Interviewer: What surface does this nanobody cover on its target, a toxin from Actinomycetota?

Target: MAIEWATSADKHGIDRDDALHAIENAVYVEQEFDEPRVPGHSKPWLFIGPPRTLGGPLLEVMVEIVPPRGMVVFHVMQARQKHLDRMKDQP

Starting nanobody: QLQLVESGGGLVQAGGSMRLSCAASRNISNLNMGWHRQAPGKQRELVAKISRTYIFYADSVKGRFTISRDNTKNTVYLQMNSLKVEDTAVYYCAAFDIKSLGSYWGQGTQVTVSS

Co-folded model of the target and the binder:
């Protein structure tokens, strides 16, 4: 898995290791959940998962998938309620 | 490719207990695995999830259900205690593999809780 980081991923000051932990241990994954960041790019995926600190607030992590199995992380922050409300029918 | 097979469902009295099993066709140690359920006429909902370092429970089952796994048997369990009629549903095992970005579902097992 190749992981690249856009500068926007650092905007909210979340440690990249916490973002990786949230992706790896996601409680929710939604494929192609929103419009592309840039015309011609793929629709992003949403991961919701925990930081490394036990009991810490869930994080939302948004990525563009780069075939065959790479990703660019472009958004990381504490999960907002609007995205927590999506958690229904995904593995 | 990953196959998931649930077992252990059936009829149980309210207040009773039941354990579901989900056998996987390959090693599960690096998979995010979980249980979902779907009651008649309702949307399927997440019940519990287990990863290498994290366990999650829906609020409706906290304190009553316990998810666990046995990596040597490639099996995930859901221990359901203090069952309520509202827990009646088809229970599905699910897995997500971050390495392949693949999602997998079992066929489901019926749990019926009678009053």
């Amino acid at each position: 898995m190749a992981i690249e980081w856009a500068t926007s991923a650092d905007k909210h000051g979340i440690d990249r290791d916490d973002a990786l932990h949230a992706i790896e241990n996601a409680v929710y994954v939604e494929q192609e959940f929103d419009e592309p960041r840039v015309p011609g790019h793929s629709k992003p995926w949403l991961f919701i998962g925990p930081p490394r600190t036990l009991g810490g607030p869930l994080l939302e992590v948004m990525v563009e998938i780069v075939p065959p199995r790479g990703m660019v992380v472009f958004h990381v922050m504490q999960a907002r309620q609007k995205h927590l409300d999506r958690m229904k029918d995904q593995p | 490719q990953l196959q998931l097979v649930e077992s252990g469902g059936g009829l149980v009295q309210a207040g009773g207990s039941m354990r579901l099993s989900c056998a996987a066709s390959r090693n599960i140690s690096n998979l995010n695995m979980g249980w979902h359920r779907q009651a008649p006429g309702k949307q399927r909902e997440l019940v519990a999830k287990i990863s290498r370092t994290y366990i999650f429970y829906a609020d409706s089952v906290k304190g009553r259900f316990t998810i666990s796994r046995d990596n040597t048997k490639n099996t995930v369990y859901l221990q359901m205690n203090s069952l309520k009629v509202e827990d009646t549903a088809v229970y599905y095992c699910a897995a997500f593999d971050i390495k392949s970005l693949g999602s997998y579902w079992g066929q489901g097992t019926q749990v019926t809780v009678s009053s």

Designer: A hydrophobic patch around the toxin's Val27, Val29, Trp45 and Phe47, and a polar helix end at Glu24 and Asn25. Numbering is sequential along each chain, with no antibody scheme. None of these binders has been made or tested; structures and outcomes alike are predictions.

Interviewer: The binder's Phe56 rests on target Val27 and its Phe96 on Val29, Trp45 and Phe47; its Ser100 and Ser103 are peripheral. Is binding preserved, improved or reduced following F56R, F96M, S100P and S103M?

Designer: Greatly reduced, in the prediction, with no reliable pose. Losing both aromatic rings may matter, but the edits cannot be separated.

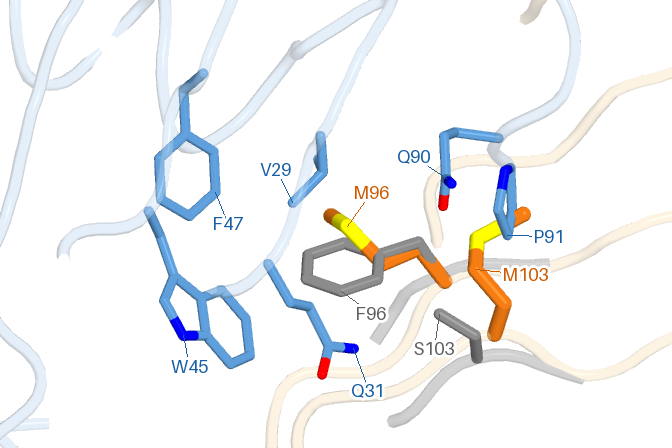
F96M and S103M overlaid on the earlier pose near target Val29, Gln31, Trp45 and Phe47, with old side chains gray, new ones orange and target residues blue. The close-ups each come from a single predicted structure, whose polar contacts are dashed; the text follows the consensus of the predictions, so the two can differ.

Interviewer: Binder Arg52 grazes target Glu24 and Asn25, and Ser100 grazes target Arg69. Do R52K and S100R help or harm?

Designer: Neither, really, as modelled. Both stay at the margin, which may explain the tolerance, though binder Leu101 gains contact with Arg69. Neither edit is kept.

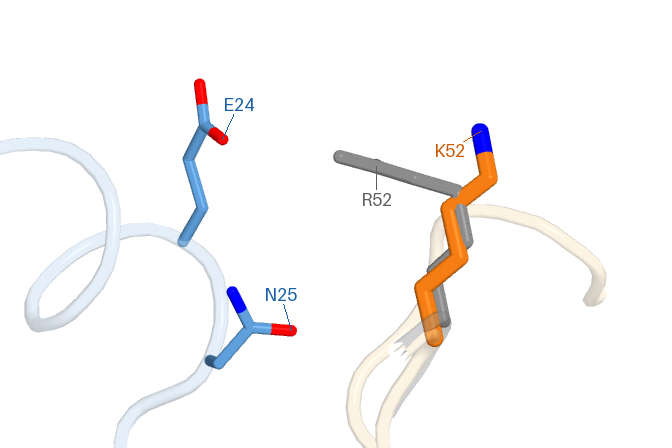
R52K beside target Glu24 and Asn25.

Interviewer: Does binding survive Y54L, I98V, K99T and L101V intact? Binder Tyr54 covers target Val27 and Pro50, Ile98 covers target Ile23 and Phe47, and Leu101 covers target Met1, Trp45 and Ile65. Binder Lys99 skims the surface.

Designer: No, predicted binding weakens sharply, and no convincing pose emerges. The smaller side chains may underfill the hydrophobic surface.

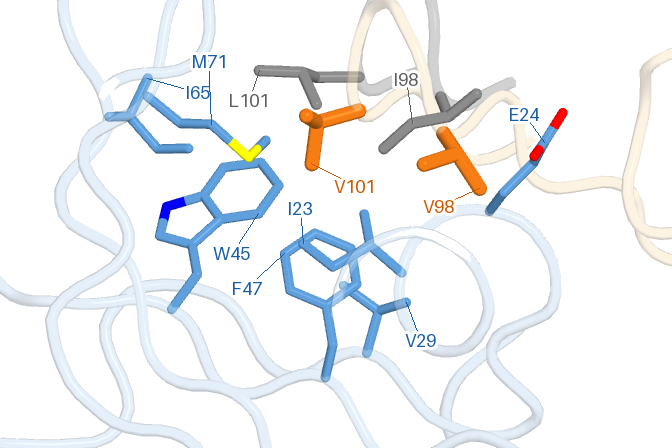
L101V and I98V overlaid on the earlier pose near target Ile23, Trp45 and Phe47.

Interviewer: Binder Lys49 hydrogen-bonds to the backbone of target Val27, which Tyr54 also touches. Tag K49I with Y54I: better, worse or tie?

Designer: Worse, by prediction. Ile49 still touches Val27, but its side chain cannot hydrogen-bond, and Ile54 trades Val27 for target Asn25. Those losses probably outweigh binder Phe56 reaching target Leu58.

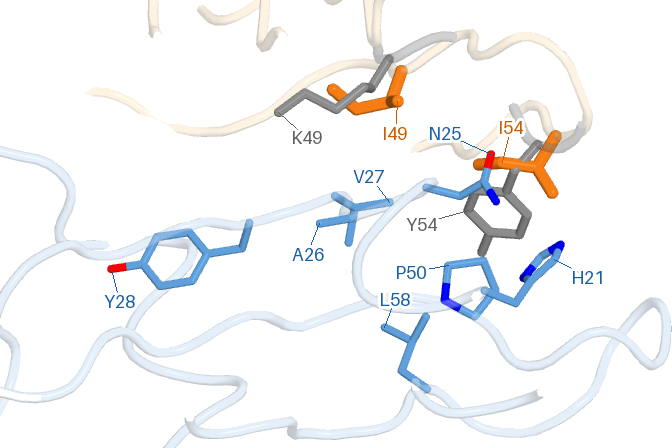
Y54I and K49I near target Asn25, Val27 and Pro50.

Interviewer: Do S100Y and L101F, replacing the serine near target Arg69 and the leucine on target Trp45, bring stronger binding?

Designer: No, computed binding weakens. Both rings meet Arg69, and Phe101 adds target Met71 to the leucine's partners, so the contacts don't explain the loss.

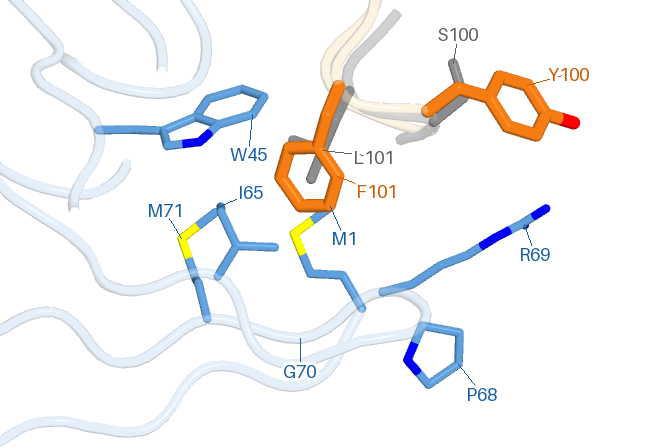
L101F and S100Y near target Trp45, Arg69 and Met71.

Interviewer: K49M, F56M, I98V and K99Q replace two partners of target Val27, the isoleucine on target Ile23 and Phe47, and a peripheral lysine. Preserved, improved or reduced?

Designer: Predicted binding is reduced. Met49 lacks the hydrogen bond, Met56 shifts to target Leu58, Val98 shifts to target Glu24, and binder Leu101 leaves target Ile65. The patch seems less well covered.

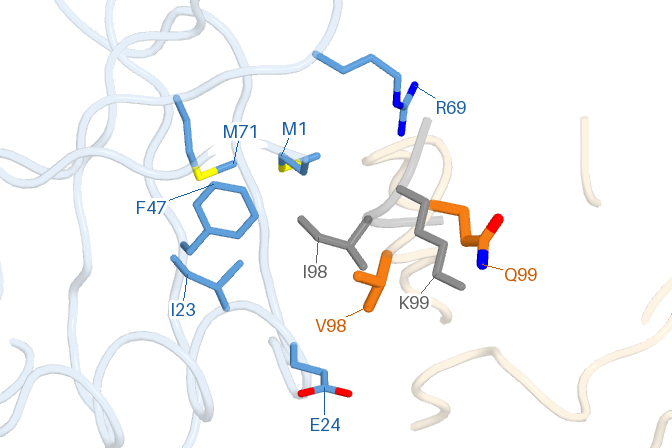
I98V and K99Q near target Ile23, Glu24 and Phe47.

Interviewer: Tell me plainly whether F56V and S103M help or harm. The old residues lean on target Val27 and brush target Gln31, respectively.

Designer: They harm predicted binding badly, leaving no dependable pose. Valine may be too short to replace the ring, though Met103 could also be responsible.

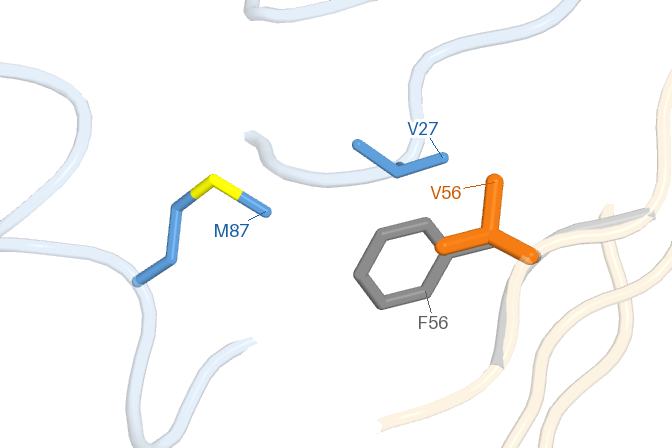
F56V overlaid on the earlier pose near target Val27 and Met87.

Interviewer: Binder Thr53 hydrogen-bonds to target His21 and Asn25, Phe56 sits on target Val27, and Lys99 and Ser100 skim target Arg69. Does binding survive T53N, F56Y, K99E and S100L?

Designer: Yes, and it is predicted to improve greatly, making this the best design so far. Tyr56 spans target Val27 and Met87, Asn53 makes a backbone hydrogen bond with Asn25, and Glu99 and Leu100 hardly engage. In the binder's framework, Glu45 meets target Lys88, and Leu46 bonds backbone to backbone with Met87. That wider footprint may explain the gain, though no edit is isolated.

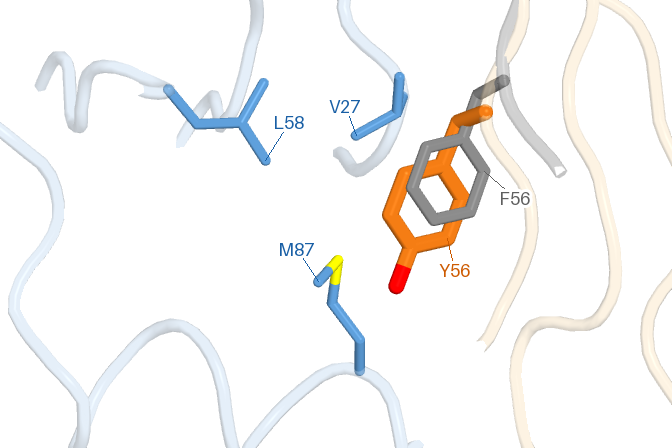
F56Y near target Val27, Leu58 and Met87.

Interviewer: On that design, tag Y54F with Y56N. Both tyrosines touch target Val27, the first also Pro50 and Leu58, the second Met87.

Designer: Far worse, as computed. Phe54 swaps Leu58 for target Asn25, Asn56 loses Met87, and those new framework contacts disappear. The tyrosines may brace the wider interface.

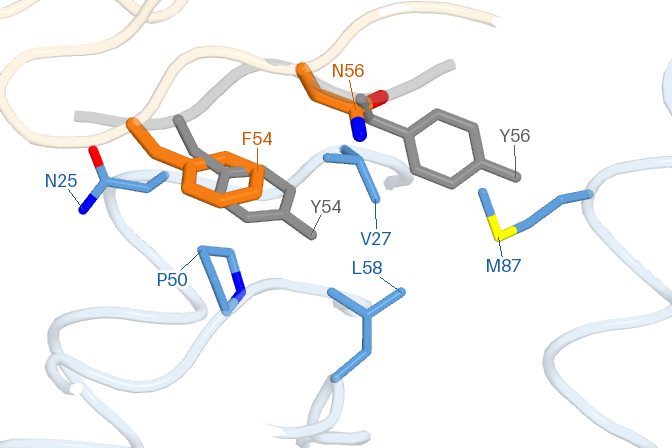
Y54F and Y56N near target Val27, Leu58 and Met87.

Interviewer: Binder Arg52 grazes target Asn25, and Ile98 lies on target Ile23 and Phe47. Do R52K and I98L strengthen binding?

Designer: Yes, stronger binding is predicted, and both carry forward. Leu98 keeps those partners and adds target Met1 and Glu24, while Lys52 stays marginal. Leucine branches farther from the backbone and may fit better, though the edits come together.

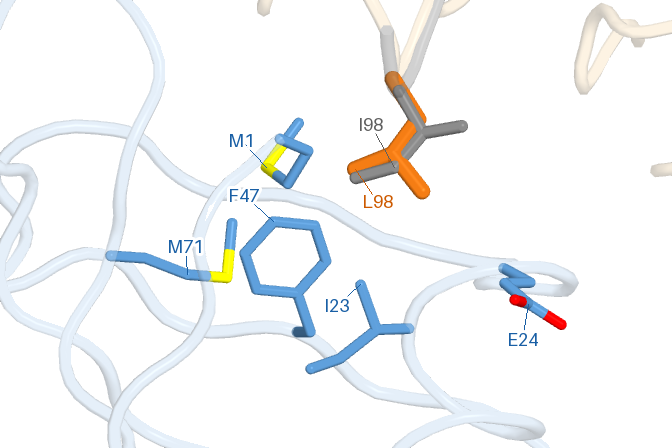
I98L among target Met1, Ile23, Glu24 and Phe47.

Interviewer: Is binding preserved, improved or reduced after Y54T and S103H, replacing the ring on target Val27, Pro50 and Leu58 and the serine near target Gln31?

Designer: Much reduced, the prediction says. His103 touches target Val29 and hydrogen-bonds to Gln31, but Thr54 misses Val27 and Leu58, and binder Leu46 releases target Met87. The gains apparently cannot compensate.

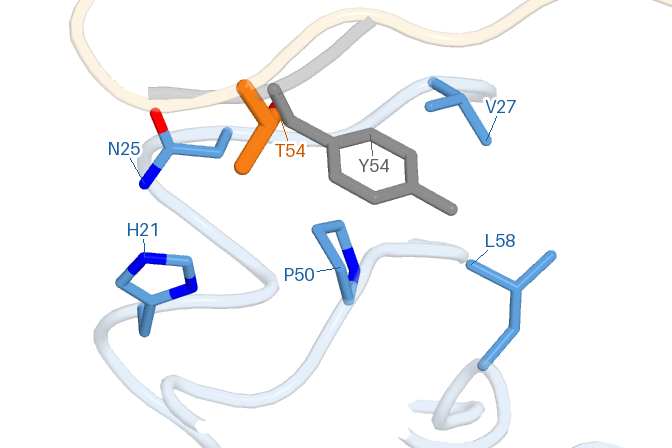
Y54T near target Val27, Pro50 and Leu58.

Interviewer: Do L98N and L101I help or harm? Together these leucines cover target residues including Met1, Ile23, Trp45 and Phe47.

Designer: They do severe harm in the model, with no trustworthy pose. Polar asparagine probably suits this greasy surface poorly, and isoleucine's shape may contribute.

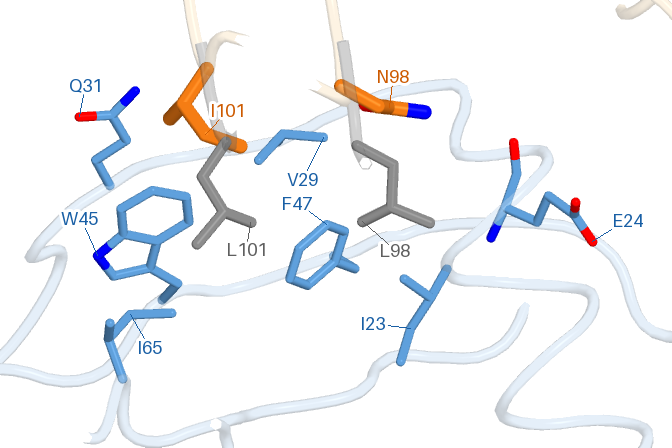
L101I and L98N overlaid on the earlier pose near target Ile23, Trp45 and Phe47.

Interviewer: Binder Asn30 has no lasting contact, and Ser51 hydrogen-bonds to target Asn25. Does binding survive N30D and S51T?

Designer: Yes, and predicted binding improves, so both are kept. Thr51 retains the bond while adding a methyl group, and Asp30 stays unengaged. Binder His36 and Gln43 now hydrogen-bond to target Gln90, with Gln43 also against target Asp89. These may help, but their link to the edits is unclear.

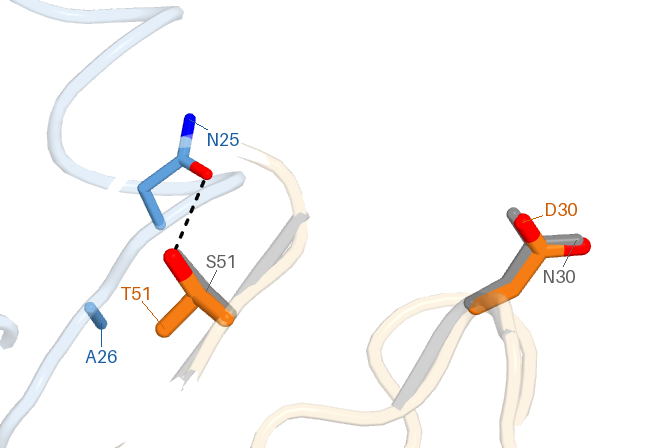
S51T and N30D with target Asn25 and Ala26.

Interviewer: Better, worse or tie for Y54V with L100I? The tyrosine spans target Val27, Pro50 and Leu58; the leucine skims target Arg69.

Designer: Far worse, by prediction. Ile100 settles against Arg69, but Val54 loses Val27 and Leu58, and binder Asn32 loses its bond to target Ala26. Valine probably lacks the reach.

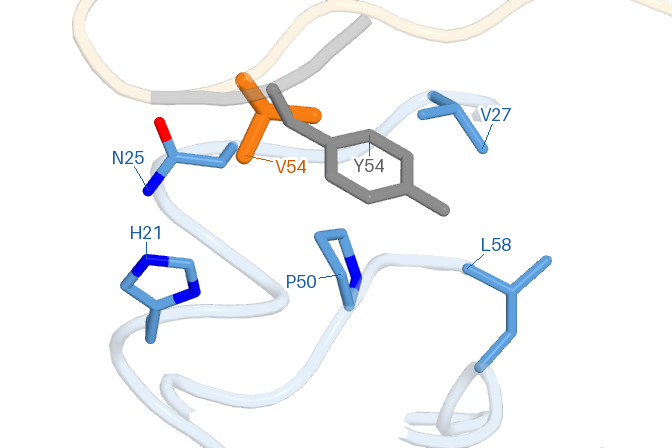
Y54V near target Asn25, Val27 and Leu58.

Interviewer: Do Y54N and Y56A, replacing both rings over target Val27, bring stronger binding?

Designer: No, modelled binding weakens greatly, and the pose changes. Asn54 has no stable partner and Ala56 only brushes the target's Leu54, suggesting the rings help position the binder.

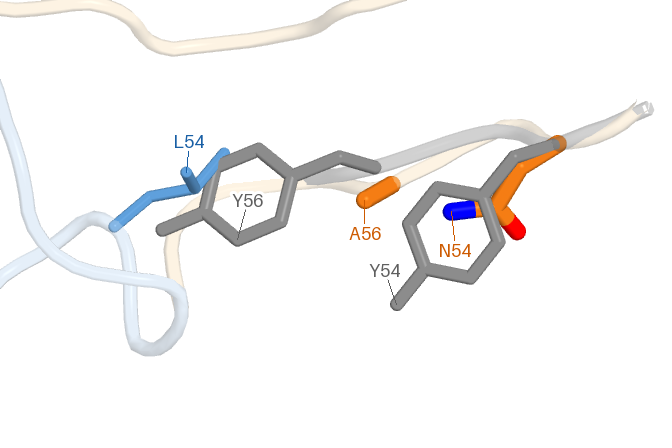
Y54N and Y56A with target Leu54, the old binder overlaid on the new pose.

Interviewer: Binder Thr51 hydrogen-bonds to target Asn25, which Lys52 grazes. Do T51A and K52L preserve, improve or reduce binding?

Designer: They reduce it steeply, as computed. Leu52 gains a backbone bond with Asn25, but Ala51 merely touches it, and the bonds from binder His36 and Gln43 to target Gln90 vanish. The missing hydroxyl is a plausible cause.

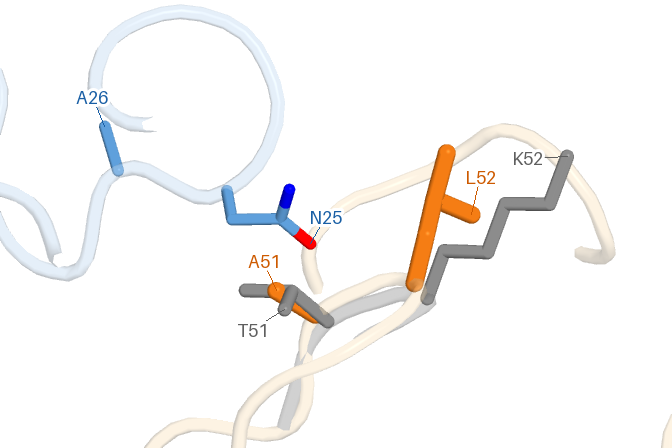
T51A and K52L beside target Asn25 and Ala26.

Interviewer: Do F96L, L98R, L100Q and L101M help or harm? Apart from peripheral Leu100, the old residues cover the patch around target Trp45 and Phe47.

Designer: They harm predicted binding greatly. Leu96 hardly engages, Arg98 leaves Phe47 and bonds to the backbone of target Ile23 and Glu24, and Met101 shifts toward target Val29 and Gln31. New hydrogen bonds seem a poor substitute for hydrophobic fit here.

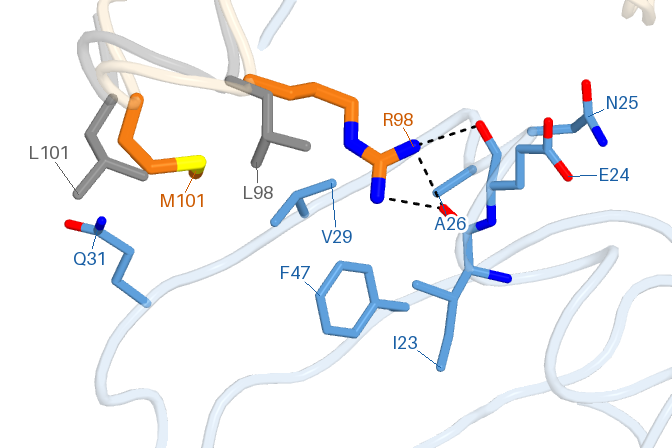
L98R and L101M near target Ile23, Glu24 and Val29, the old binder overlaid on the new pose.

Interviewer: Binder Asn32 bonds to the backbone of target Glu24 and Ala26, while Lys49, Tyr56 and Phe96 lie on the hydrophobic patch. Does binding survive N32K, K49F, Y56V and F96W?

Designer: No, it is expected to weaken drastically, and this candidate finds no credible pose. Lost bonds, lost packing or crowding could each contribute.

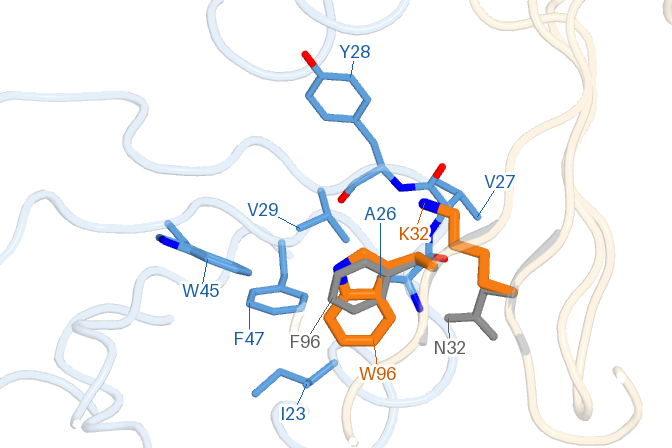
N32K and F96W overlaid on the earlier pose near target Ala26, Trp45 and Phe47.

Interviewer: Which candidate is best overall?

Designer: The one carrying N30D, S51T, R52K, T53N, F56Y, I98L, K99E and S100L, predicted to bind far better than the start, with a confidently modelled interface.

Final nanobody: QLQLVESGGGLVQAGGSMRLSCAASRNISDLNMGWHRQAPGKQRELVAKITKNYIYYADSVKGRFTISRDNTKNTVYLQMNSLKVEDTAVYYCAAFDLELLGSYWGQGTQVTVSS

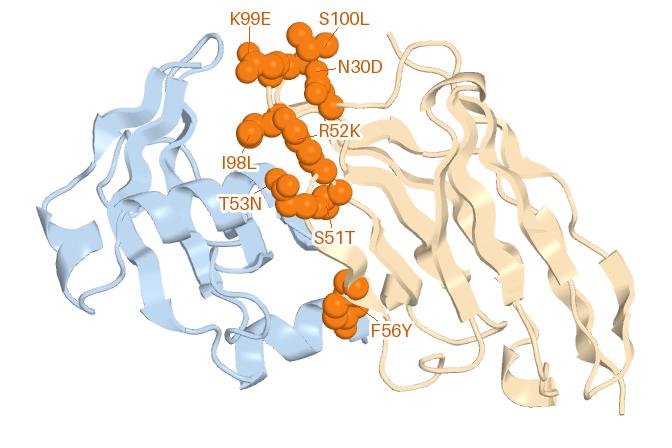
The final complex, with target pale blue, binder pale orange and side chains that differ from the start as orange spheres.

Interviewer: What does this target want from a binder?

Designer: The predictions favor well-fitted hydrophobic side chains in CDR3: Phe96, Leu98 and Leu101 over the target's Met1, Ile23, Val29, Trp45, Phe47 and Ile65. In CDR2 they favor Tyr54 and Tyr56, sharing target Val27 and reaching its Leu58 and Met87, respectively.

Around target Asn25 they favor compact hydrogen-bonding residues, the binder's Asn32, Thr51 and Asn53. Binder framework residues His36 and Gln43 through Leu46 extend the interface along target Met87 through Gln90.

Because the edits come in groups, these preferences are inferences. Still, the predictions argue against shrinking the aromatics, putting polar residues at binder position 98, removing the hydroxyl at 51, or assuming that extra contacts mean a better design.